Shaping a minibinder against a Paenibacillus Mu transposase-like domain

The surface covered by the binder was made mostly of beta strands, with aliphatic and aromatic side chains lying among charged ones, and it extended to the start of the chain and a loop between strands. It belonged to a transposase-like Mu C-terminal domain-containing protein from Paenibacillus.

Target sequence: MKYIELAKVTEKGILLKSNYYSCPEAISRKWFEIARKRGEWKIVTVYDPNDLTCIHIYDDQDWLICNMIYFNEISSVKLRRYFNSIQKLKEQRNVVRKLNEHA

The binder was a 93-residue miniprotein that met this surface with three helices.

Starting binder: NSEKEREKKRAKLSQKIAKKLWKNSKIYKLVKKSKNDPKLYKKYKKQFKKVMKKLMKLFIKLREFGNISLDELKEFFQNRFPFYGDDEDFDFN

The two are predicted to dock like this:
Amino acid sequence: MKYIELAKVTEKGILLKSNYYSCPEAISRKWFEIARKRGEWKIVTVYDPNDLTCIHIYDDQDWLICNMIYFNEISSVKLRRYFNSIQKLKEQRNVVRKLNEHA
Amino acid sequence: NSEKEREKKRAKLSQKIAKKLWKNSKIYKLVKKSKNDPKLYKKYKKQFKKVMKKLMKLFIKLREFGNISLDELKEFFQNRFPFYGDDEDFDFN
Repeated sequence: MKYIELAKVTEKGILLKSNYYSCPEAISRKWFEIARKRGEWKIVTVYDPNDLTCIHIYDDQDWLICNMIYFNEISSVKLRRYFNSIQKLKEQRNVVRKLNEHA
Repeated sequence: NSEKEREKKRAKLSQKIAKKLWKNSKIYKLVKKSKNDPKLYKKYKKQFKKVMKKLMKLFIKLREFGNISLDELKEFFQNRFPFYGDDEDFDFN
């Protein structure tokens, strides 16, 4: 089930309800720096009200996937699996780097 | 029951809006690609404006379900939709 809502791009992240979100594209476009210097703005999101660990945002002809940030505890299996997948990718990168150093 | 019906109506409307946002982004890519062909540019610009008008109406209906003010919708369309404000038909009053 998906809802549409306006979130707010702030210096701390994309704010939807009580949660902050980010994605690589928002960081690369310096959205949070822009929000700090020039003021916040509204952006359309699509999200599942039963799973707030990620949201989709509509930005200039693209849909971007944004993940929750500033969350001090992992409270859902989905979020924990996502971080584990990222950690596996980092570990794979580290293995390749070590092989290149000693090869 | 009535809360479940409200949730279904909100979700159905949200899905319709998401589909039209996606459609409009594809049409806009055609608008940009056709800048050097006046007939195609005019055709795709007209299609984009038609879908944008439908989106404006759907977002107004969405206000029944969330805290979206008319000023917030105007700001969103001003910042994300080219040609908003070109004609009086494409302004939120």

All structures and binding effects described here were computed, and none was measured. Each design was made from the best one so far, called the current lead, and compared with it. Edits always refer to the binder, and target residues are marked as such.

With Glu72Asp, in helix 3, the modelled interface improved, and this design became the current lead. The glutamate had rested against target Leu6 and formed a salt bridge with target Lys42. Aspartate, one methylene shorter, kept the first contact but lacked the bridge in this model, and binder Glu7 lost touch with target Met1. These losses did not explain the gain.

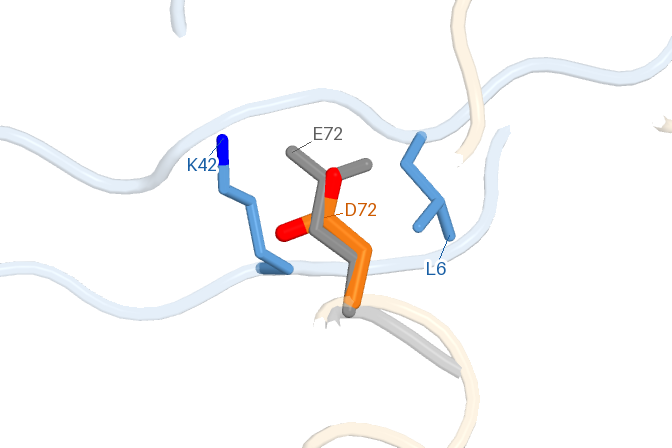
Glu72Asp beside target Leu6 and Lys42, with the old side chain in gray, the new one in orange and target residues in blue. Each close-up shows one of several predicted models, with close polar atoms joined by dashes; the discussion ignores those that don't recur across predictions.

Ala18Leu/Phe48Tyr/Glu88Pro improved the modelled interface, and all three edits were carried forward. In helix 1, alanine had scarcely reached target Val46 and Trp63, whereas leucine settled against both. In helix 2, tyrosine preserved the ring's contact with target Gln61 and added a hydrogen bond to it, while binder Ser25 gained one to that residue's backbone. Loop position 88 made no lasting target contact before or after. Fuller packing and the new bonds were both plausible contributors, but no edit was tested alone.

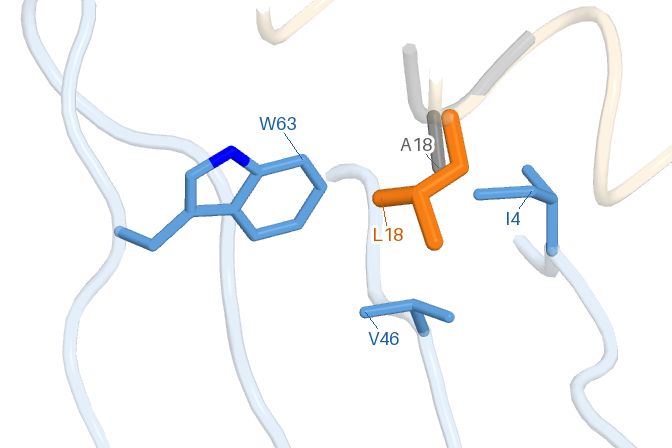
Ala18Leu with target Ile4, Val46 and Trp63.

Ser14Phe, in helix 1, made the modelled interface deteriorate sharply. Serine had fitted against target Tyr3 and Ile4 and hydrogen-bonded to the backbone of the latter. The variant could not be placed reliably on the target. A site so near the strand probably had no room for a phenyl ring, which also could not replace the hydroxyl's bond.

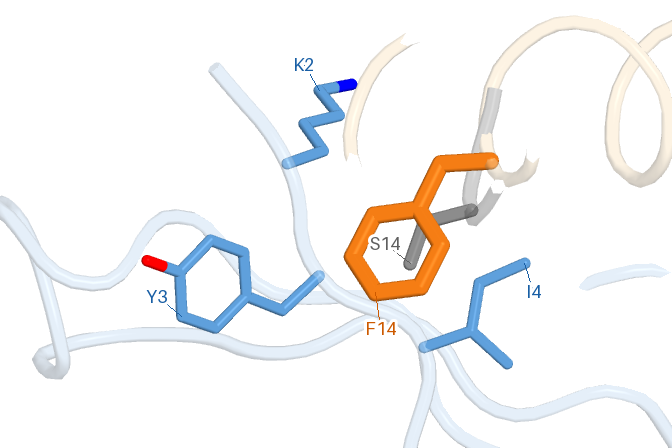
Ser14Phe with target Lys2, Tyr3 and Ile4.

Under Arg10Phe/Leu18Phe, both in helix 1, the modelled interface deteriorated greatly. Phe10 still lay against target Tyr3 but gave up arginine's salt bridge to target Glu5. Phe18 retained target Val46 and Trp63 and also reached target Lys2, while binder Phe59 parted from target Ile4. The missing charge pair, crowding by the larger ring at 18, or both could have been responsible.

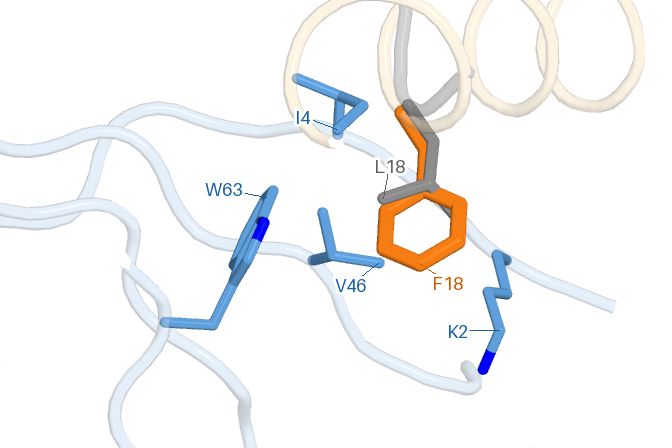
Leu18Phe with target Lys2, Ile4, Val46 and Trp63.

The helix 2 pair Phe59Tyr/Leu62Phe caused a large deterioration in the modelled interface. Both original residues had touched target Ile4, and Phe59 also met target Val44. No dependable arrangement emerged for the variant. An added hydroxyl and extra bulk may have been too much for this nonpolar patch, though their effects could not be separated.

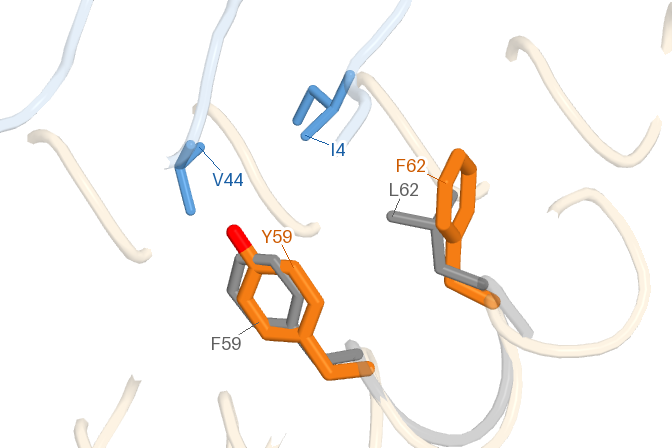
Phe59Tyr/Leu62Phe with target Ile4 and Val44.

When Arg10Glu was made alone, the modelled interface deteriorated. Contact with target Tyr3 survived, but the salt bridge disappeared, since glutamate carries the same charge as target Glu5. Both replacements at position 10 had thus kept the packing and lost the bridge, suggesting that arginine's positive charge mattered.

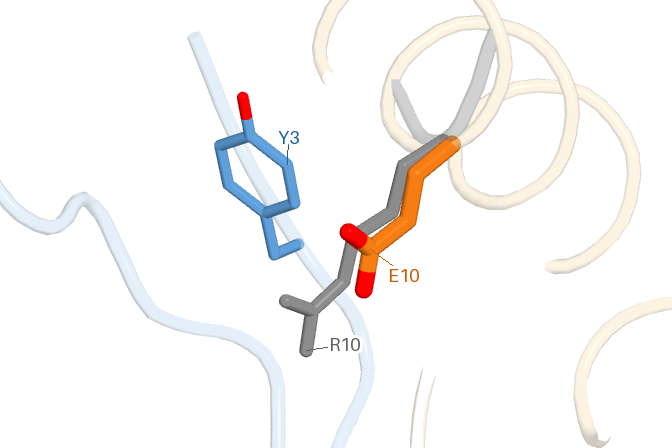
Arg10Glu with target Tyr3, the old binder superimposed on the new pose.

Phe59Glu led the modelled interface to deteriorate severely. The ring that had covered target Ile4 and Val44 was gone, and the binder's position became uncertain. A likely reason was the cost of stripping water from a carboxylate between hydrocarbon side chains that offered it no polar partner.

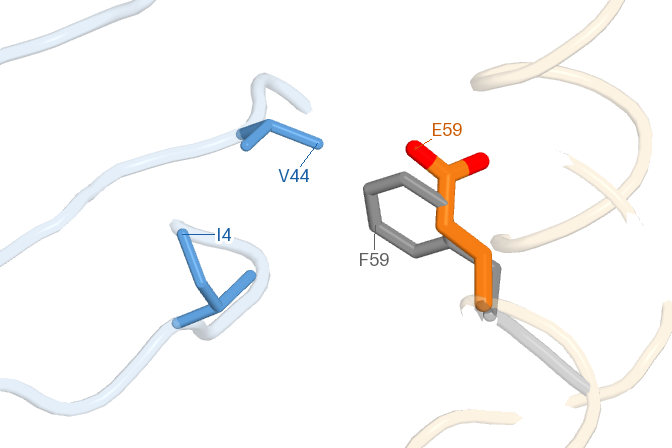
Phe59Glu with target Ile4 and Val44, the variant superimposed on the earlier design's pose.

After Ile17Trp, in helix 1, the modelled interface deteriorated steeply. Tryptophan kept isoleucine's contact with target Ile4 and added target Val44, and new contacts arose elsewhere with target Leu6, Lys42 and Tyr47. However, binder Ser25 and Tyr48 both lost their hydrogen bonds to target Gln61, and Tyr48 lost its packing there too. The bulky indole seemed to have shifted the binder, gaining some contacts at the expense of its hold on the loop.

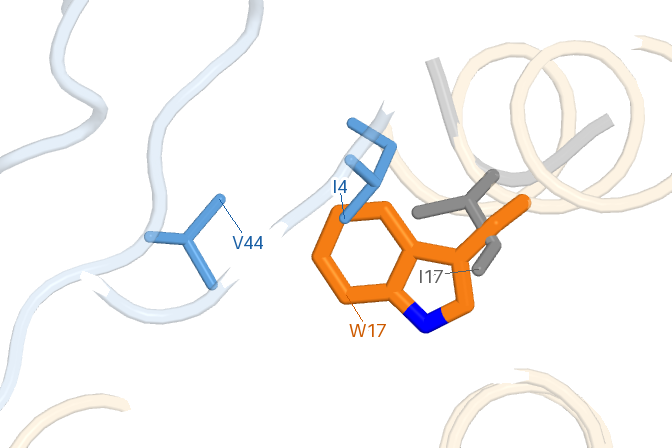
Ile17Trp with target Ile4 and Val44.

Ala11Trp/Ile17Tyr/Leu62Trp put three large rings into helices 1 and 2, and the modelled interface deteriorated heavily. Ala11 had sat against target Met1, while Ile17 and Leu62 shared target Ile4. The prediction gave no trustworthy placement, so overfilling was only a reasonable guess, and no single ring could be blamed.

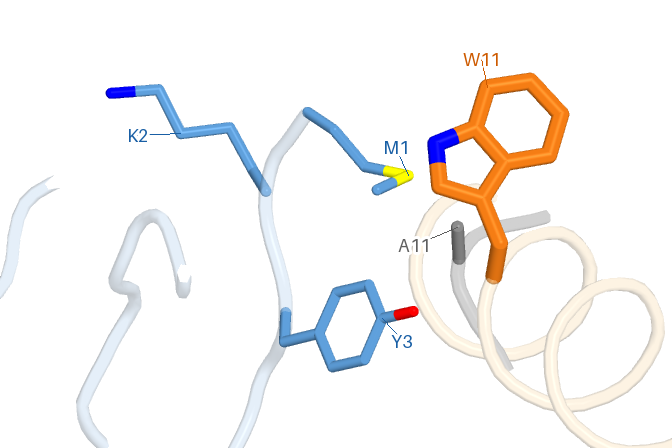
Ala11Trp with target Met1, Lys2 and Tyr3.

With Ser14Pro, the modelled interface deteriorated by a wide margin, and the way the binder sat was left unresolved. Proline lacks a hydroxyl to offer the backbone of target Ile4, and it tends to distort a helix. Two very different replacements had now fared badly here, consistent with a need for a small hydrogen-bonding side chain.

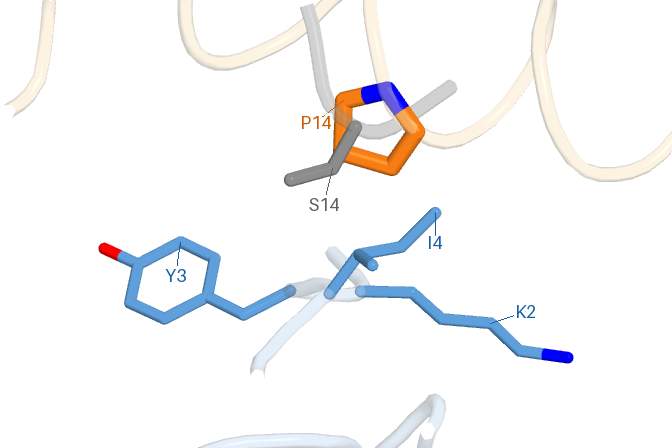
Ser14Pro with target Lys2, Tyr3 and Ile4.

Trp22Arg/Asn67Leu left the modelled interface essentially unchanged and was not kept. In these models, position 22 of helix 1 only grazed target Trp63, whether as tryptophan or arginine. Loop residue Asn67 had lacked a stable target contact, whereas leucine leaned on target Glu5, and binder Arg10 gained a hydrogen bond to target Tyr47. The additions brought no evident net benefit.

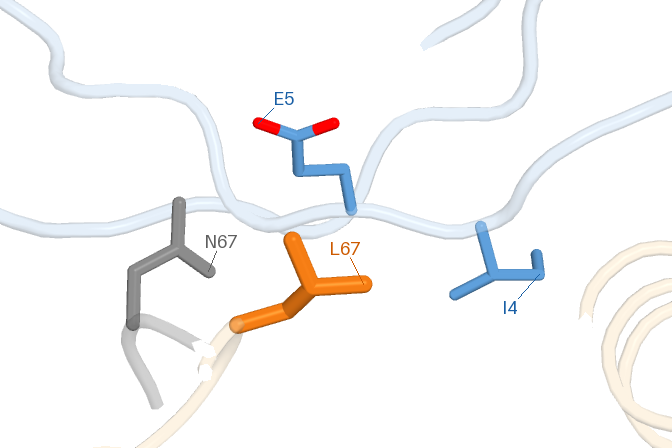
Asn67Leu with target Ile4 and Glu5.

Arg80Gln, in helix 3, improved the modelled interface and entered the current lead. Arginine had formed a salt bridge with target Asp59. Glutamine instead nestled against target Tyr58 and Asp59, hydrogen-bonding to the latter and to the backbone of target Asp60, while its own backbone kept a bond to target Gln61. Binder Phe81 and Pro82 lost their respective contacts with target Tyr58 and Gln61. A shorter neutral amide, able to both donate and accept hydrogen bonds, apparently suited this site better than the charge pair.

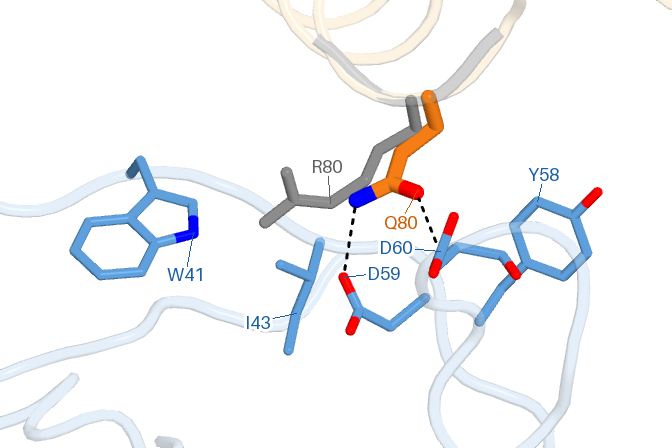
Arg80Gln with target Trp41, Ile43, Tyr58, Asp59 and Asp60.

Following Phe59Ile, the modelled interface deteriorated. Isoleucine made no persistent contact where the ring had spanned target Ile4 and Val44. Elsewhere, binder Phe81 regained target Tyr58, and binder Gln80 stopped packing against target Asp59. Hydrophobic character alone seemed insufficient at position 59 without phenylalanine's reach.

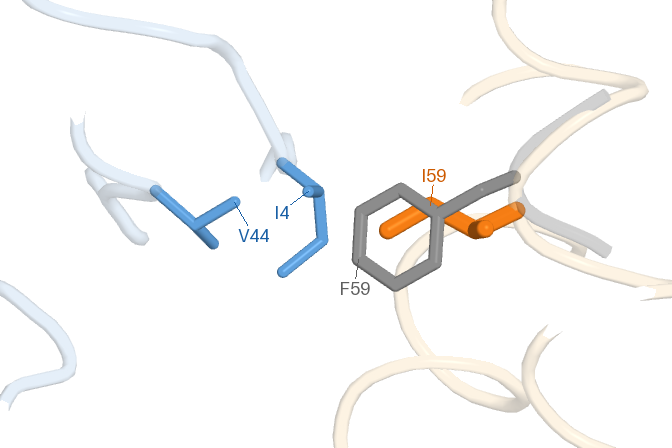
Phe59Ile with target Ile4 and Val44.

The loop edit Ile68Glu made no appreciable difference to the modelled interface, so the current lead stood. Glutamate lay against target Leu6 as isoleucine had, although binder Asp72 lost its contact there. Binder Arg10 bonded to target Tyr47 but also approached the like charge of target Lys17. Position 68 was perhaps exposed enough for glutamate's methylenes to pack while its charge stayed in water.

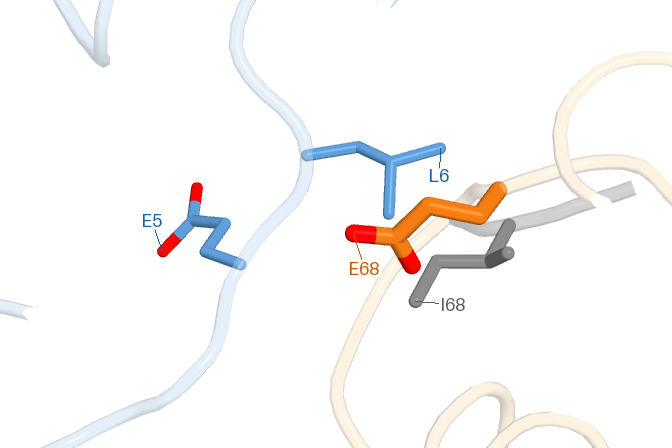
Ile68Glu with target Glu5 and Leu6.

Asp72Asn/Phe76Tyr, in helix 3, made the modelled interface deteriorate sharply. In the current lead's model, Asp72 touched target Leu6 and did form a salt bridge with target Lys42, but neutral asparagine only brushed the two. Phe76 had met target Val44 and Tyr58, whereas tyrosine met target Leu6, Ile43 and Val44. Binder Gln80 and Ser25 also lost packing. The removed charge and the repositioned ring were both possible causes.

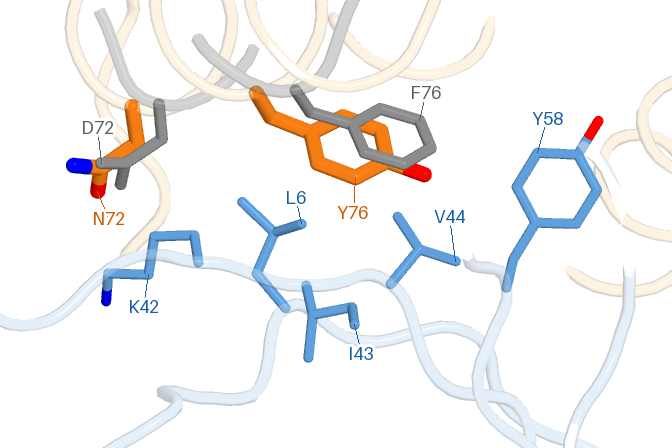
Asp72Asn/Phe76Tyr with target Leu6, Lys42, Ile43, Val44 and Tyr58.

In the design carrying Ala11Ile/Ile17Val, the modelled interface deteriorated. Ile11 kept target Met1 and added target Tyr3, which also gained a hydrogen bond from binder Glu7. Val17, though a carbon smaller than isoleucine, still reached target Ile4. The contacts offered no clear explanation.

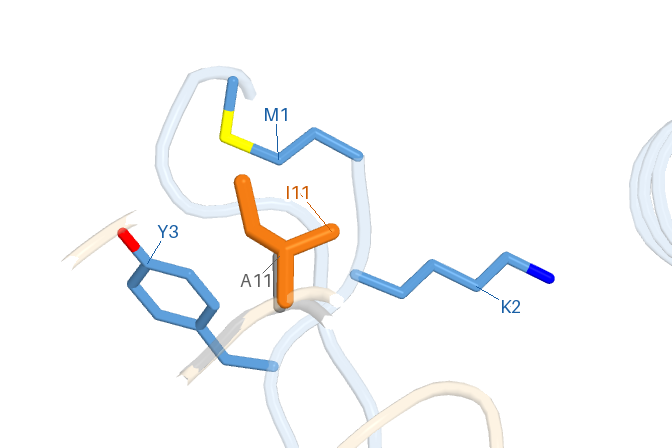
Ala11Ile with target Met1, Lys2 and Tyr3, the old binder superimposed on the new pose.

Leu18Val/Phe76Tyr/Pro82Asp brought a deterioration in the modelled interface. The shorter Val18 held target Val46 but exchanged target Trp63 for Ile4. Tyr76 again left target Tyr58 for Leu6, and loop position 82 went from a glancing contact with target Gln61 to nothing steady. Despite some gains elsewhere, binder Gln80 lost its packing with target Tyr58 and its hydrogen bond to target Asp59. Both designs containing Tyr76 had disturbed Gln80, hinting at interference between these helical neighbours, though neither isolated the tyrosine.

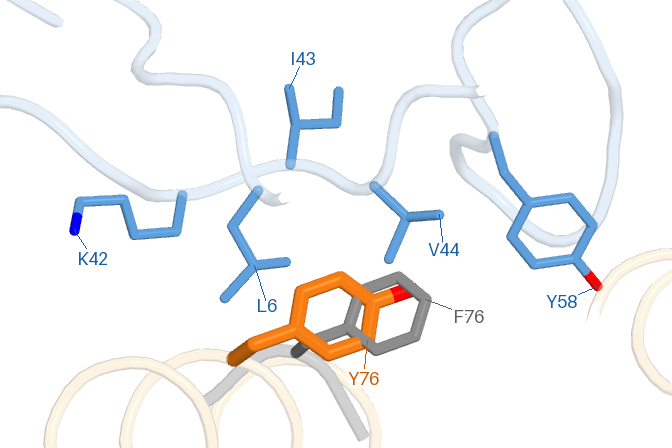
Phe76Tyr with target Leu6, Lys42, Ile43, Val44 and Tyr58.

With Trp22Asn/Phe76Val, the modelled interface improved, and both edits were kept. Asn22 replaced tryptophan's packing against target Trp63 with a hydrogen bond. Val76 touched target Leu6 and Lys42 in place of Val44 and Tyr58. Binder Gln80 now lay against target Ile43 and bonded to the backbones of target Val44 and Tyr58, although it, Ser25 and Asp72 each lost a packing contact. Removing the ring at 76 may have let the glutamine reach the strands, but the share due to each edit remained unknown.

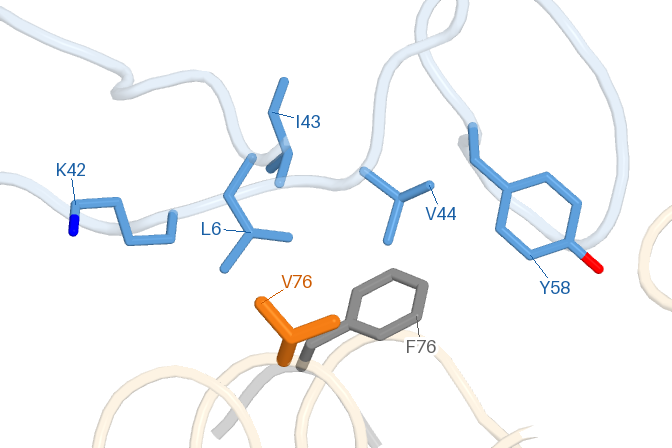
Phe76Val with target Leu6, Lys42, Ile43, Val44 and Tyr58.

That design was the best overall. It carried Ala18Leu/Trp22Asn/Phe48Tyr/Glu72Asp/Phe76Val/Arg80Gln/Glu88Pro, and its modelled interface was confidently predicted and greatly improved over the start.

Final binder: NSEKEREKKRAKLSQKILKKLNKNSKIYKLVKKSKNDPKLYKKYKKQYKKVMKKLMKLFIKLREFGNISLDDLKEVFQNQFPFYGDDPDFDFN

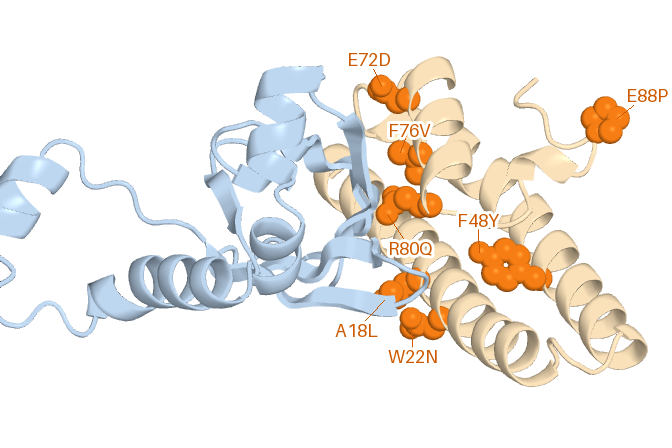
The whole final complex, with the target in pale blue, the binder in pale orange and side chains that differ from the start as orange spheres.

The predictions favored a closely fitted hydrophobic centre: binder Ile17, Phe59 and Leu62 around target Ile4, with Phe59 extending to target Val44, and leucines at binder positions 18 and 21 together covering target Val46, Tyr58 and Trp63. Around it they favored well-placed polar groups, namely a small serine at 14 for the backbone of target Ile4, a positive residue at 10 for target Glu5, a short acid at 72 near target Lys42, and glutamine at 80 for the target's backbone. Tyr48 bonding to target Gln61, Asn22 bonding to target Trp63 and a compact valine at 76 were favored too, though only in combination with other edits.

The predictions argued against replacing Ser14, reversing the charge at 10, shortening or charging position 59, and putting tryptophan at 17. With less certainty, because the edits came in groups, they also disfavored aromatic rings at 10, 11, 18 and 62 and tyrosine at 17, 59 and 76. On this surface, side chains that matched the available space and polar partners were predicted to do better than those that merely touched more of the target.